# A nanobody against a DUF1828 domain from Weeksellaceae

Target, a DUF1828 domain-containing protein: MKNILKPFTSIGEFRLNSLISDYSNIFNLIEDEYDNITNWTTYYVEGQDIILFVENKFIVSIKCKELCIYNNINLIKSSTDIFKTMNLNVQFDEEVYIDDFEIQKVYNVDSLGLQCWTNVNNIIVSIII

Starting nanobody: QVQLVESGGGLVQPGGSLRLSCAASGIDISVASVGWYRQAPGKQRELVARSYSDGRTEYADSVKGRFTISRDNDKSTVYLQMNSLKPEDTAVYYCNIRLYHSGGHVIRRSWGQGTQVTVSS

The site lies mostly on the target's strands, where Trp40, Phe53, Trp117 and Ile128 offer hydrophobic surface alongside acidic Glu55, Asp93 and Glu94. The nanobody reaches it chiefly through CDR3. Numbering is sequential along each chain, not by an antibody scheme.

All structures and binding effects here are computed, and none is measured. Each variant is compared with the parent sequence, the best design so far. Changes are always in the binder.

## Arg98His and His101Val

In CDR3, Arg98 forms salt bridges with target Asp93 and Glu94. His101 touches target Asp35, Thr38 and Phe53 and hydrogen-bonds to Thr42. Changing both gives a variant predicted to bind far worse. His98 hydrogen-bonds to the two acids instead, while Val101 meets target Thr38, Trp40 and Phe53 without the Thr42 bond. Weaker polar pairing may be responsible, but the two effects cannot be separated.

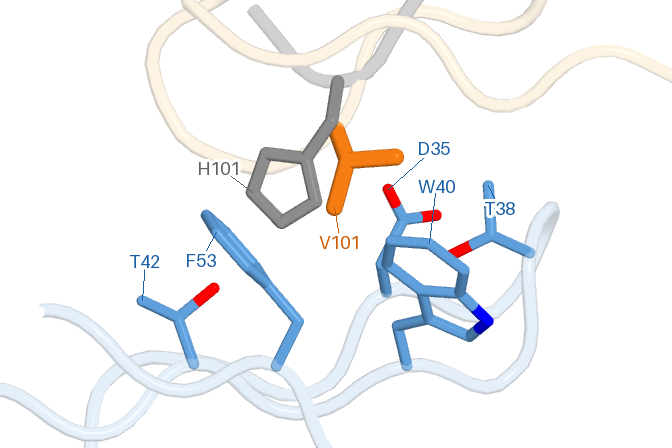
His101Val, with the old side chain gray, the new one orange, and target Asp35, Thr38, Trp40, Thr42 and Phe53 blue. The close-ups each come from a single predicted structure, whose polar contacts are dashed; the discussion ignores those that don't recur across predictions.

## Val106Pro

The binder's Val106, in CDR3, rests against target Trp40, Phe53 and Ile128. With proline, binding is much less likely, by the model, and no reliable pose emerges. Proline probably distorts the backbone that presents this hydrophobic contact.

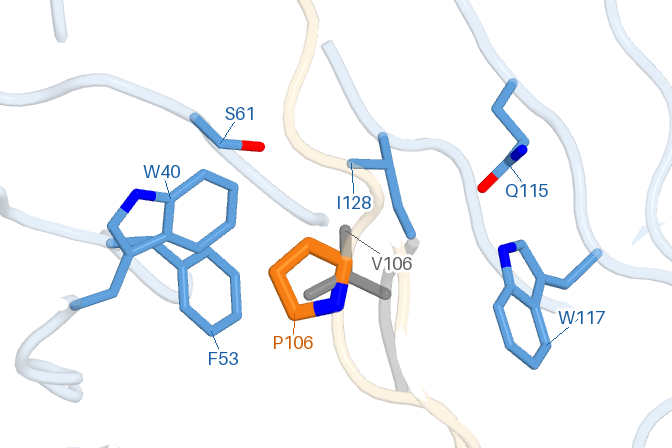
Val106Pro near target Trp40, Phe53, Trp117 and Ile128.

## Arg98Thr

Threonine replaces the arginine paired with target Asp93 and Glu94. Predicted binding is essentially unchanged. Thr98 makes no lasting contact, so these salt bridges appear dispensable, perhaps because water competes for the charges.

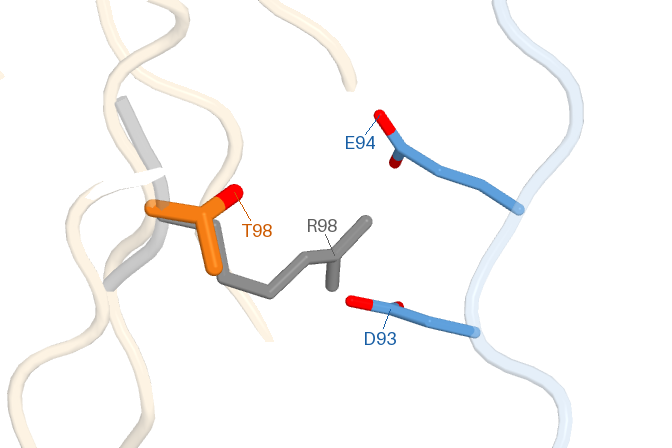
Arg98Thr beside target Asp93 and Glu94.

## His105Leu and Arg109Tyr

In CDR3, the backbone of His105 hydrogen-bonds to target Lys63. Arg109 lies against target Asn108, hydrogen-bonds to it and forms a salt bridge with Asp110. The double variant is predicted to bind much worse, and its placement is uncertain. Tyrosine cannot supply the positive charge, though either change could be at fault.

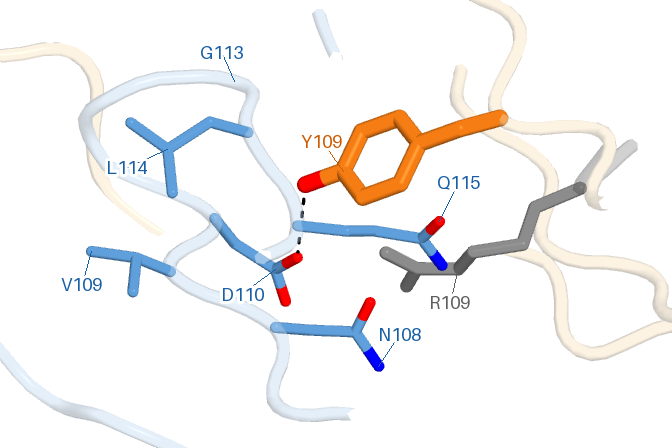
Arg109Tyr near target Asn108, Asp110 and Gln115.

## Arg108Tyr

Arg108 of CDR3 lies along target Thr38 and Trp40, hydrogen-bonds to the Thr38 backbone and pairs with Glu55. Tyrosine makes the nanobody far less likely to bind, by the model. No dependable pose results, plausibly because a neutral ring cannot combine packing with charge pairing as arginine does.

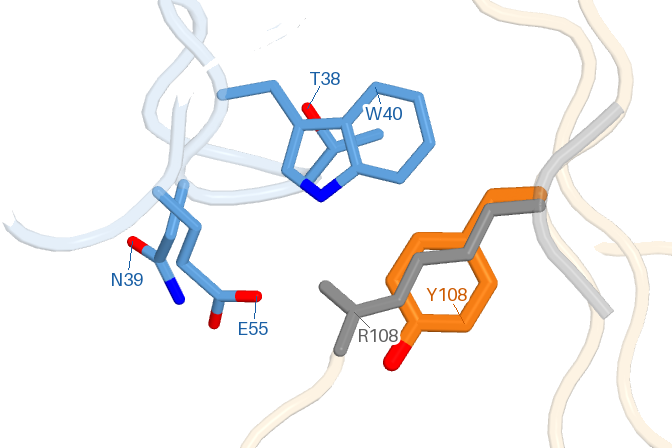
Arg108Tyr beside target Thr38, Trp40 and Glu55.

## Ile107Phe

Ile107, also in CDR3, touches target Glu94, Val106 and Trp117, and its backbone hydrogen-bonds to Gln115. The phenylalanine variant is predicted to bind better and becomes the parent sequence. Phe107 keeps the backbone bond and packs against target Val96, Val106 and Trp117. The broader ring seems to fill this hydrophobic patch more completely.

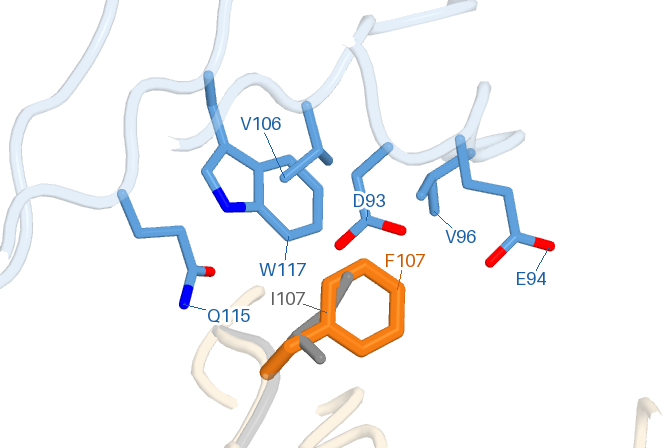
Ile107Phe among target Glu94, Val96, Val106 and Trp117.

## Leu99Arg

Leu99 of CDR3 leans on target Ile37 and Thr38. Arginine here is predicted to bind far worse, with no settled pose. A long, charged side chain may fit poorly against this uncharged stretch of loop.

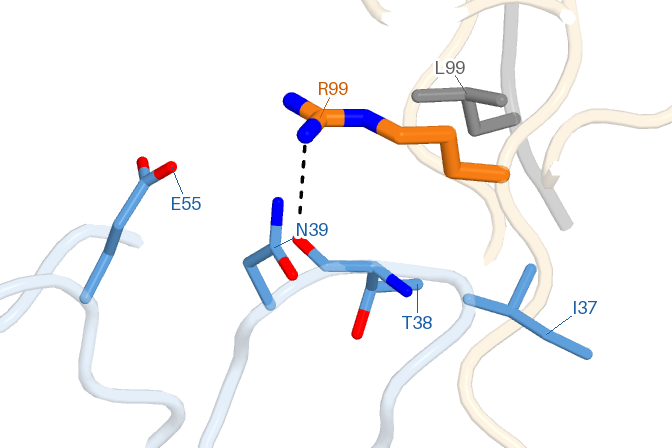
Leu99Arg near target Ile37, Thr38, Asn39 and Glu55.

## Arg108Pro

Proline replaces the arginine that spans target Thr38, Trp40 and Glu55. By the model, this variant is much less likely to bind, and it cannot be placed reliably. Like tyrosine, proline removes the charge, and it may also strain the loop.

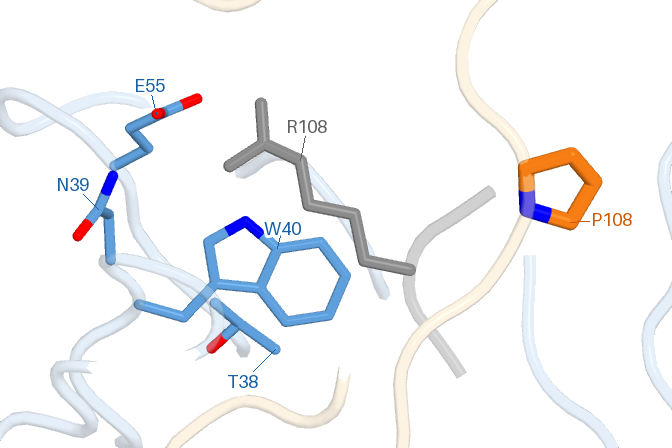
Arg108Pro, laid onto the earlier design's pose, near target Thr38, Trp40 and Glu55.

## Arg109Lys

Lysine replaces the arginine that engages target Asn108 and Asp110. The prediction is for worse binding. Lys109 still hydrogen-bonds to Asn108, but its salt bridge goes to target Asp93. Charge alone seems insufficient, and arginine's reach and flat tip may be needed to hold both original partners.

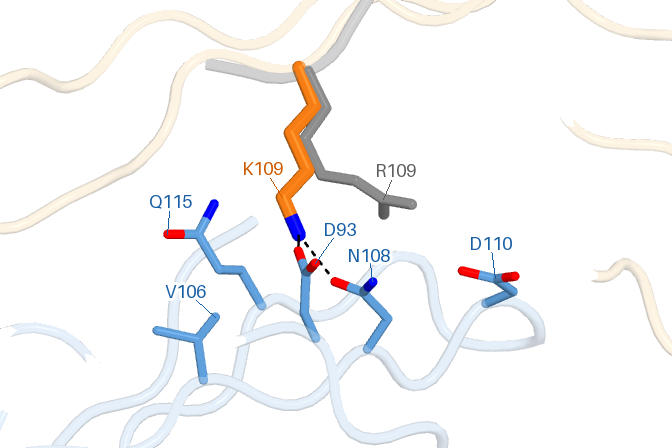
Arg109Lys near target Asp93, Asn108 and Asp110.

## His105Ile

In the current parent sequence, His105 contacts target Ile98 and Trp117 besides its backbone bond to Lys63. Isoleucine leaves the nanobody far less likely to bind, by the model, and without a credible pose. A branched side chain may fit poorly where the flat ring lies.

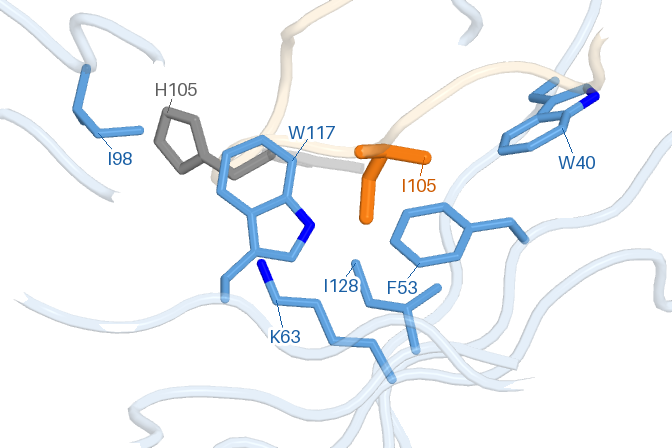
His105Ile near target Lys63, Ile98 and Trp117.

## Phe107Tyr

This change adds a hydroxyl to the ring that sits against target Val96, Val106 and Trp117. The variant is predicted to bind much worse. Tyr107 retains those contacts and gains a hydrogen bond to target Glu94, so the contacts do not explain the loss. Partly burying the hydroxyl is one possible cost.

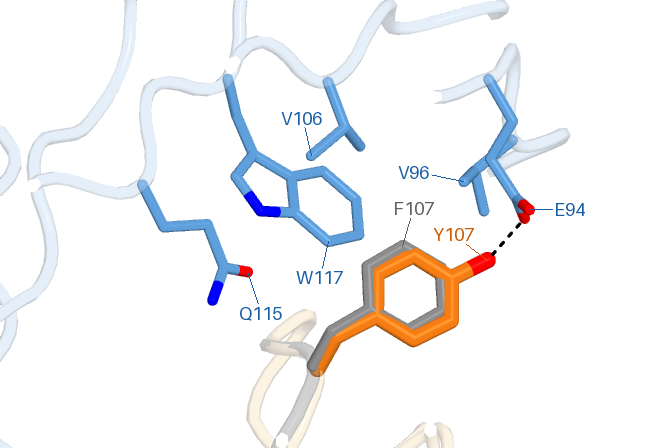
Phe107Tyr among target Glu94, Val96, Val106 and Trp117.

## Val106Ile and Phe107Ile

The binder's Val106 contacts target Trp40, Phe53 and Ile128, while Phe107 contacts target Val96, Val106 and Trp117. With isoleucine at both, predicted binding is far worse and the pose is unresolved. The starting nanobody docks with Ile107 and differs only at 106, which suggests little room there for an extra carbon.

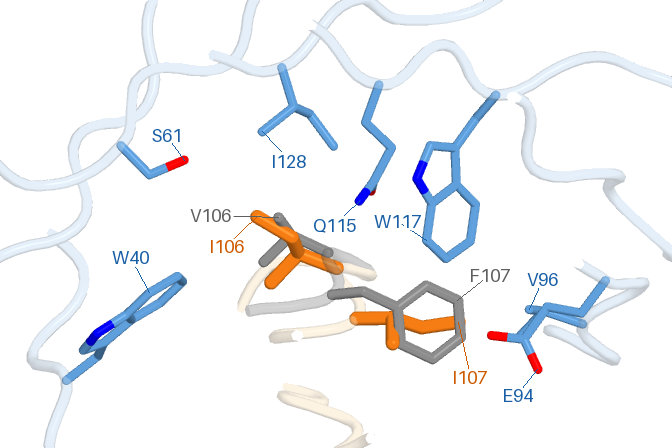
Val106Ile and Phe107Ile near target Trp40, Val96, Trp117 and Ile128.

## Arg109Ser

Serine shortens the side chain that reaches target Asn108 and Asp110. This variant is less likely to bind, by the model. Ser109 has no stable partner, apparently being too short. The binder's Arg45 also loses its backbone bond to target Gln91, and Arg50 its salt bridge with Asp93.

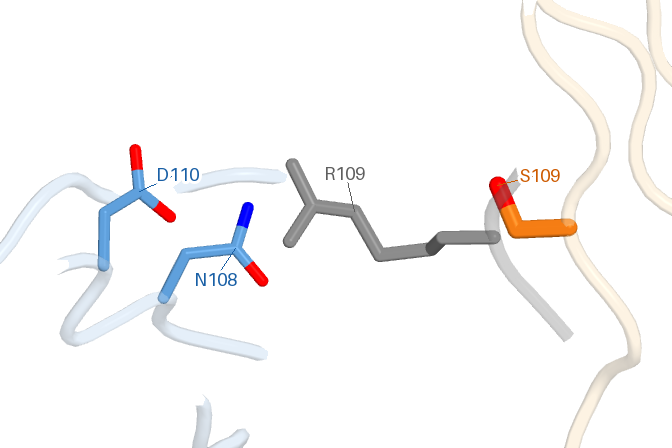
Arg109Ser beside target Asn108 and Asp110.

## Gly104Lys

Gly104 in CDR3 offers only a backbone hydrogen bond to target Lys63. With lysine, the nanobody is predicted to bind better, and the change is carried forward. Lys104 keeps that bond, lies across target Thr42, Tyr44 and Phe53, hydrogen-bonds to Tyr44 and forms a salt bridge with Asp32. Hydrocarbon over aromatic rings, ending in a charge beside an acid, probably outweighs the lost contacts, including the bond from the binder's His101 to target Thr42.

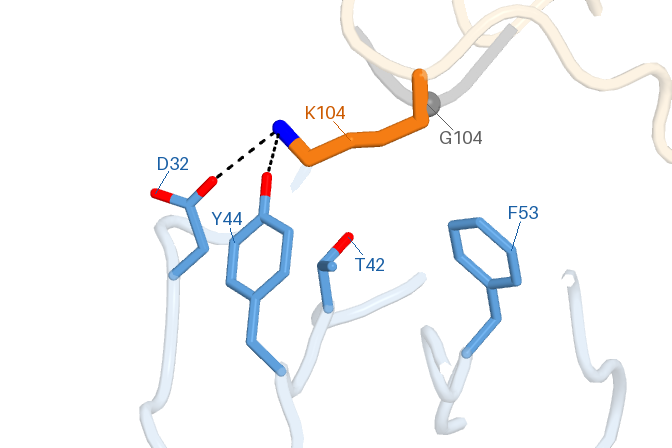
Gly104Lys with target Asp32, Thr42, Tyr44 and Phe53.

## Arg109Gly

Glycine removes the side chain serving target Asn108 and Asp110. Binding becomes much less likely, by the model, and no convincing pose remains. Added backbone flexibility may explain why it fares worse than serine.

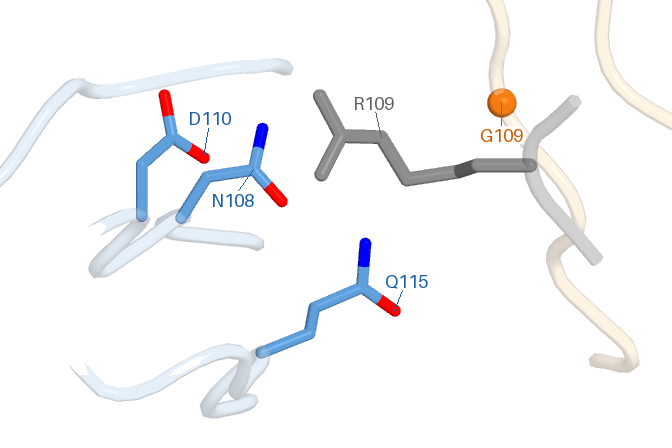
Arg109Gly near target Asn108, Asp110 and Gln115.

## Arg98Lys and Leu99Gln

Arg98 pairs with target Asp93 and Glu94, and Leu99 touches target Ile37 and Thr38. Together the changes are predicted to improve binding, and both enter the parent sequence. Lys98 preserves the salt bridges and packs against Asp93. Gln99 keeps leucine's contacts and adds a hydrogen bond to the Ile37 backbone. The binder's Val31 also gains contact with target Ile37, and Phe107 with Glu94. A neutral amide plausibly suits the loop's exposed backbone, but neither change is tested alone.

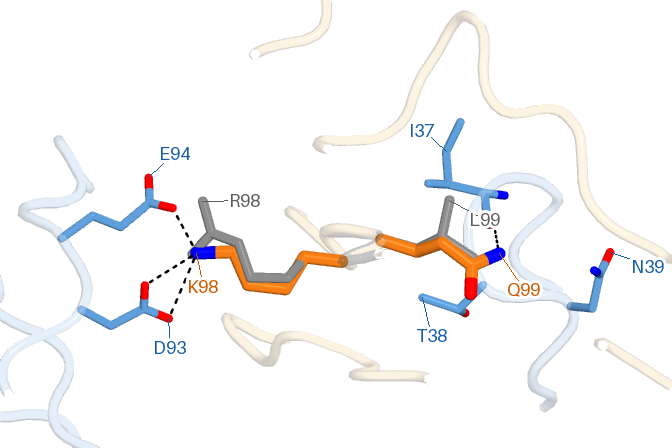
Arg98Lys and Leu99Gln near target Ile37, Thr38, Asp93 and Glu94.

## Arg50Asn

Arg50 in CDR2 holds target Asp93 through a salt bridge and a hydrogen bond to its backbone. The asparagine variant is predicted to bind worse. Asn50 makes no persistent contact, probably because it lacks both the length and the charge.

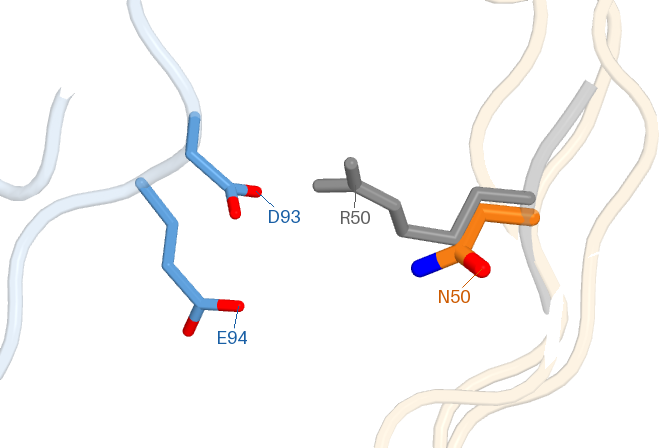
Arg50Asn beside target Asp93 and Glu94.

## Val31Ile and Phe107Leu

Val31 of CDR1 touches target Ile37, while Phe107 covers target Glu94, Val96, Val106 and Trp117. By the model, this variant is far less likely to bind. Ile31 keeps its contact, but Leu107 loses Val96 and Trp117. The binder's Arg50 also releases target Asp93, and His105 releases Lys63. Poorer filling at 107 is a plausible cause, although Ile31 may contribute.

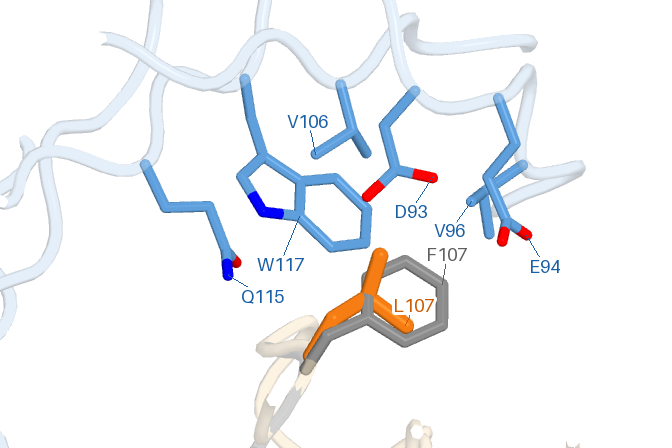
Phe107Leu near target Glu94, Val96, Val106 and Trp117.

## What the target wants

The best design overall: QVQLVESGGGLVQPGGSLRLSCAASGIDISVASVGWYRQAPGKQRELVARSYSDGRTEYADSVKGRFTISRDNDKSTVYLQMNSLKPEDTAVYYCNIKQYHSGKHVFRRSWGQGTQVTVSS

It carries Arg98Lys, Leu99Gln, Gly104Lys and Ile107Phe. It is predicted to bind far better than the starting nanobody, and its interface is modelled with confidence.

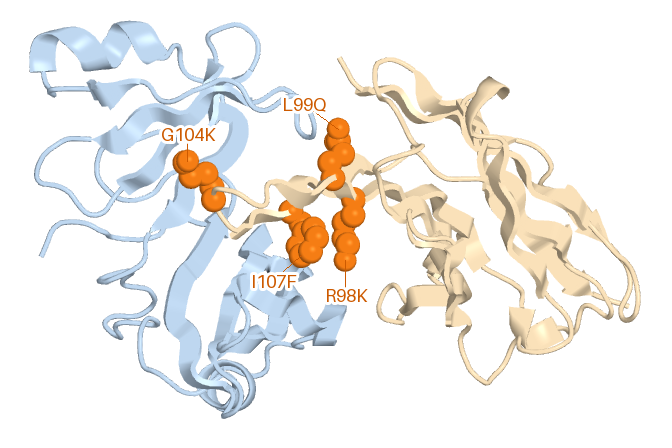
The final complex, with the target pale blue, the binder pale orange and the changed side chains as orange spheres.

The predictions favor a closely fitted CDR3 core: compact valine at 106 against target Trp40, Phe53 and Ile128, phenylalanine at 107 against Val96 and Trp117, and histidine at 105 beside Ile98.

Around that core, they favor long, positive side chains matched to the target's acids: Lys104 to Asp32, Arg108 to Glu55, Arg109 to Asp110 and Arg50 to Asp93. Position 98 appears more tolerant, and lysine there does well together with neutral glutamine at 99.

They argue against proline at 106 or 108, extra bulk at 106, isoleucine at 105, a hydroxyl or an aliphatic side chain at 107, and arginine at 99. They also disfavor giving up the arginines at 50, 108 and 109, even for lysine in the case of 109.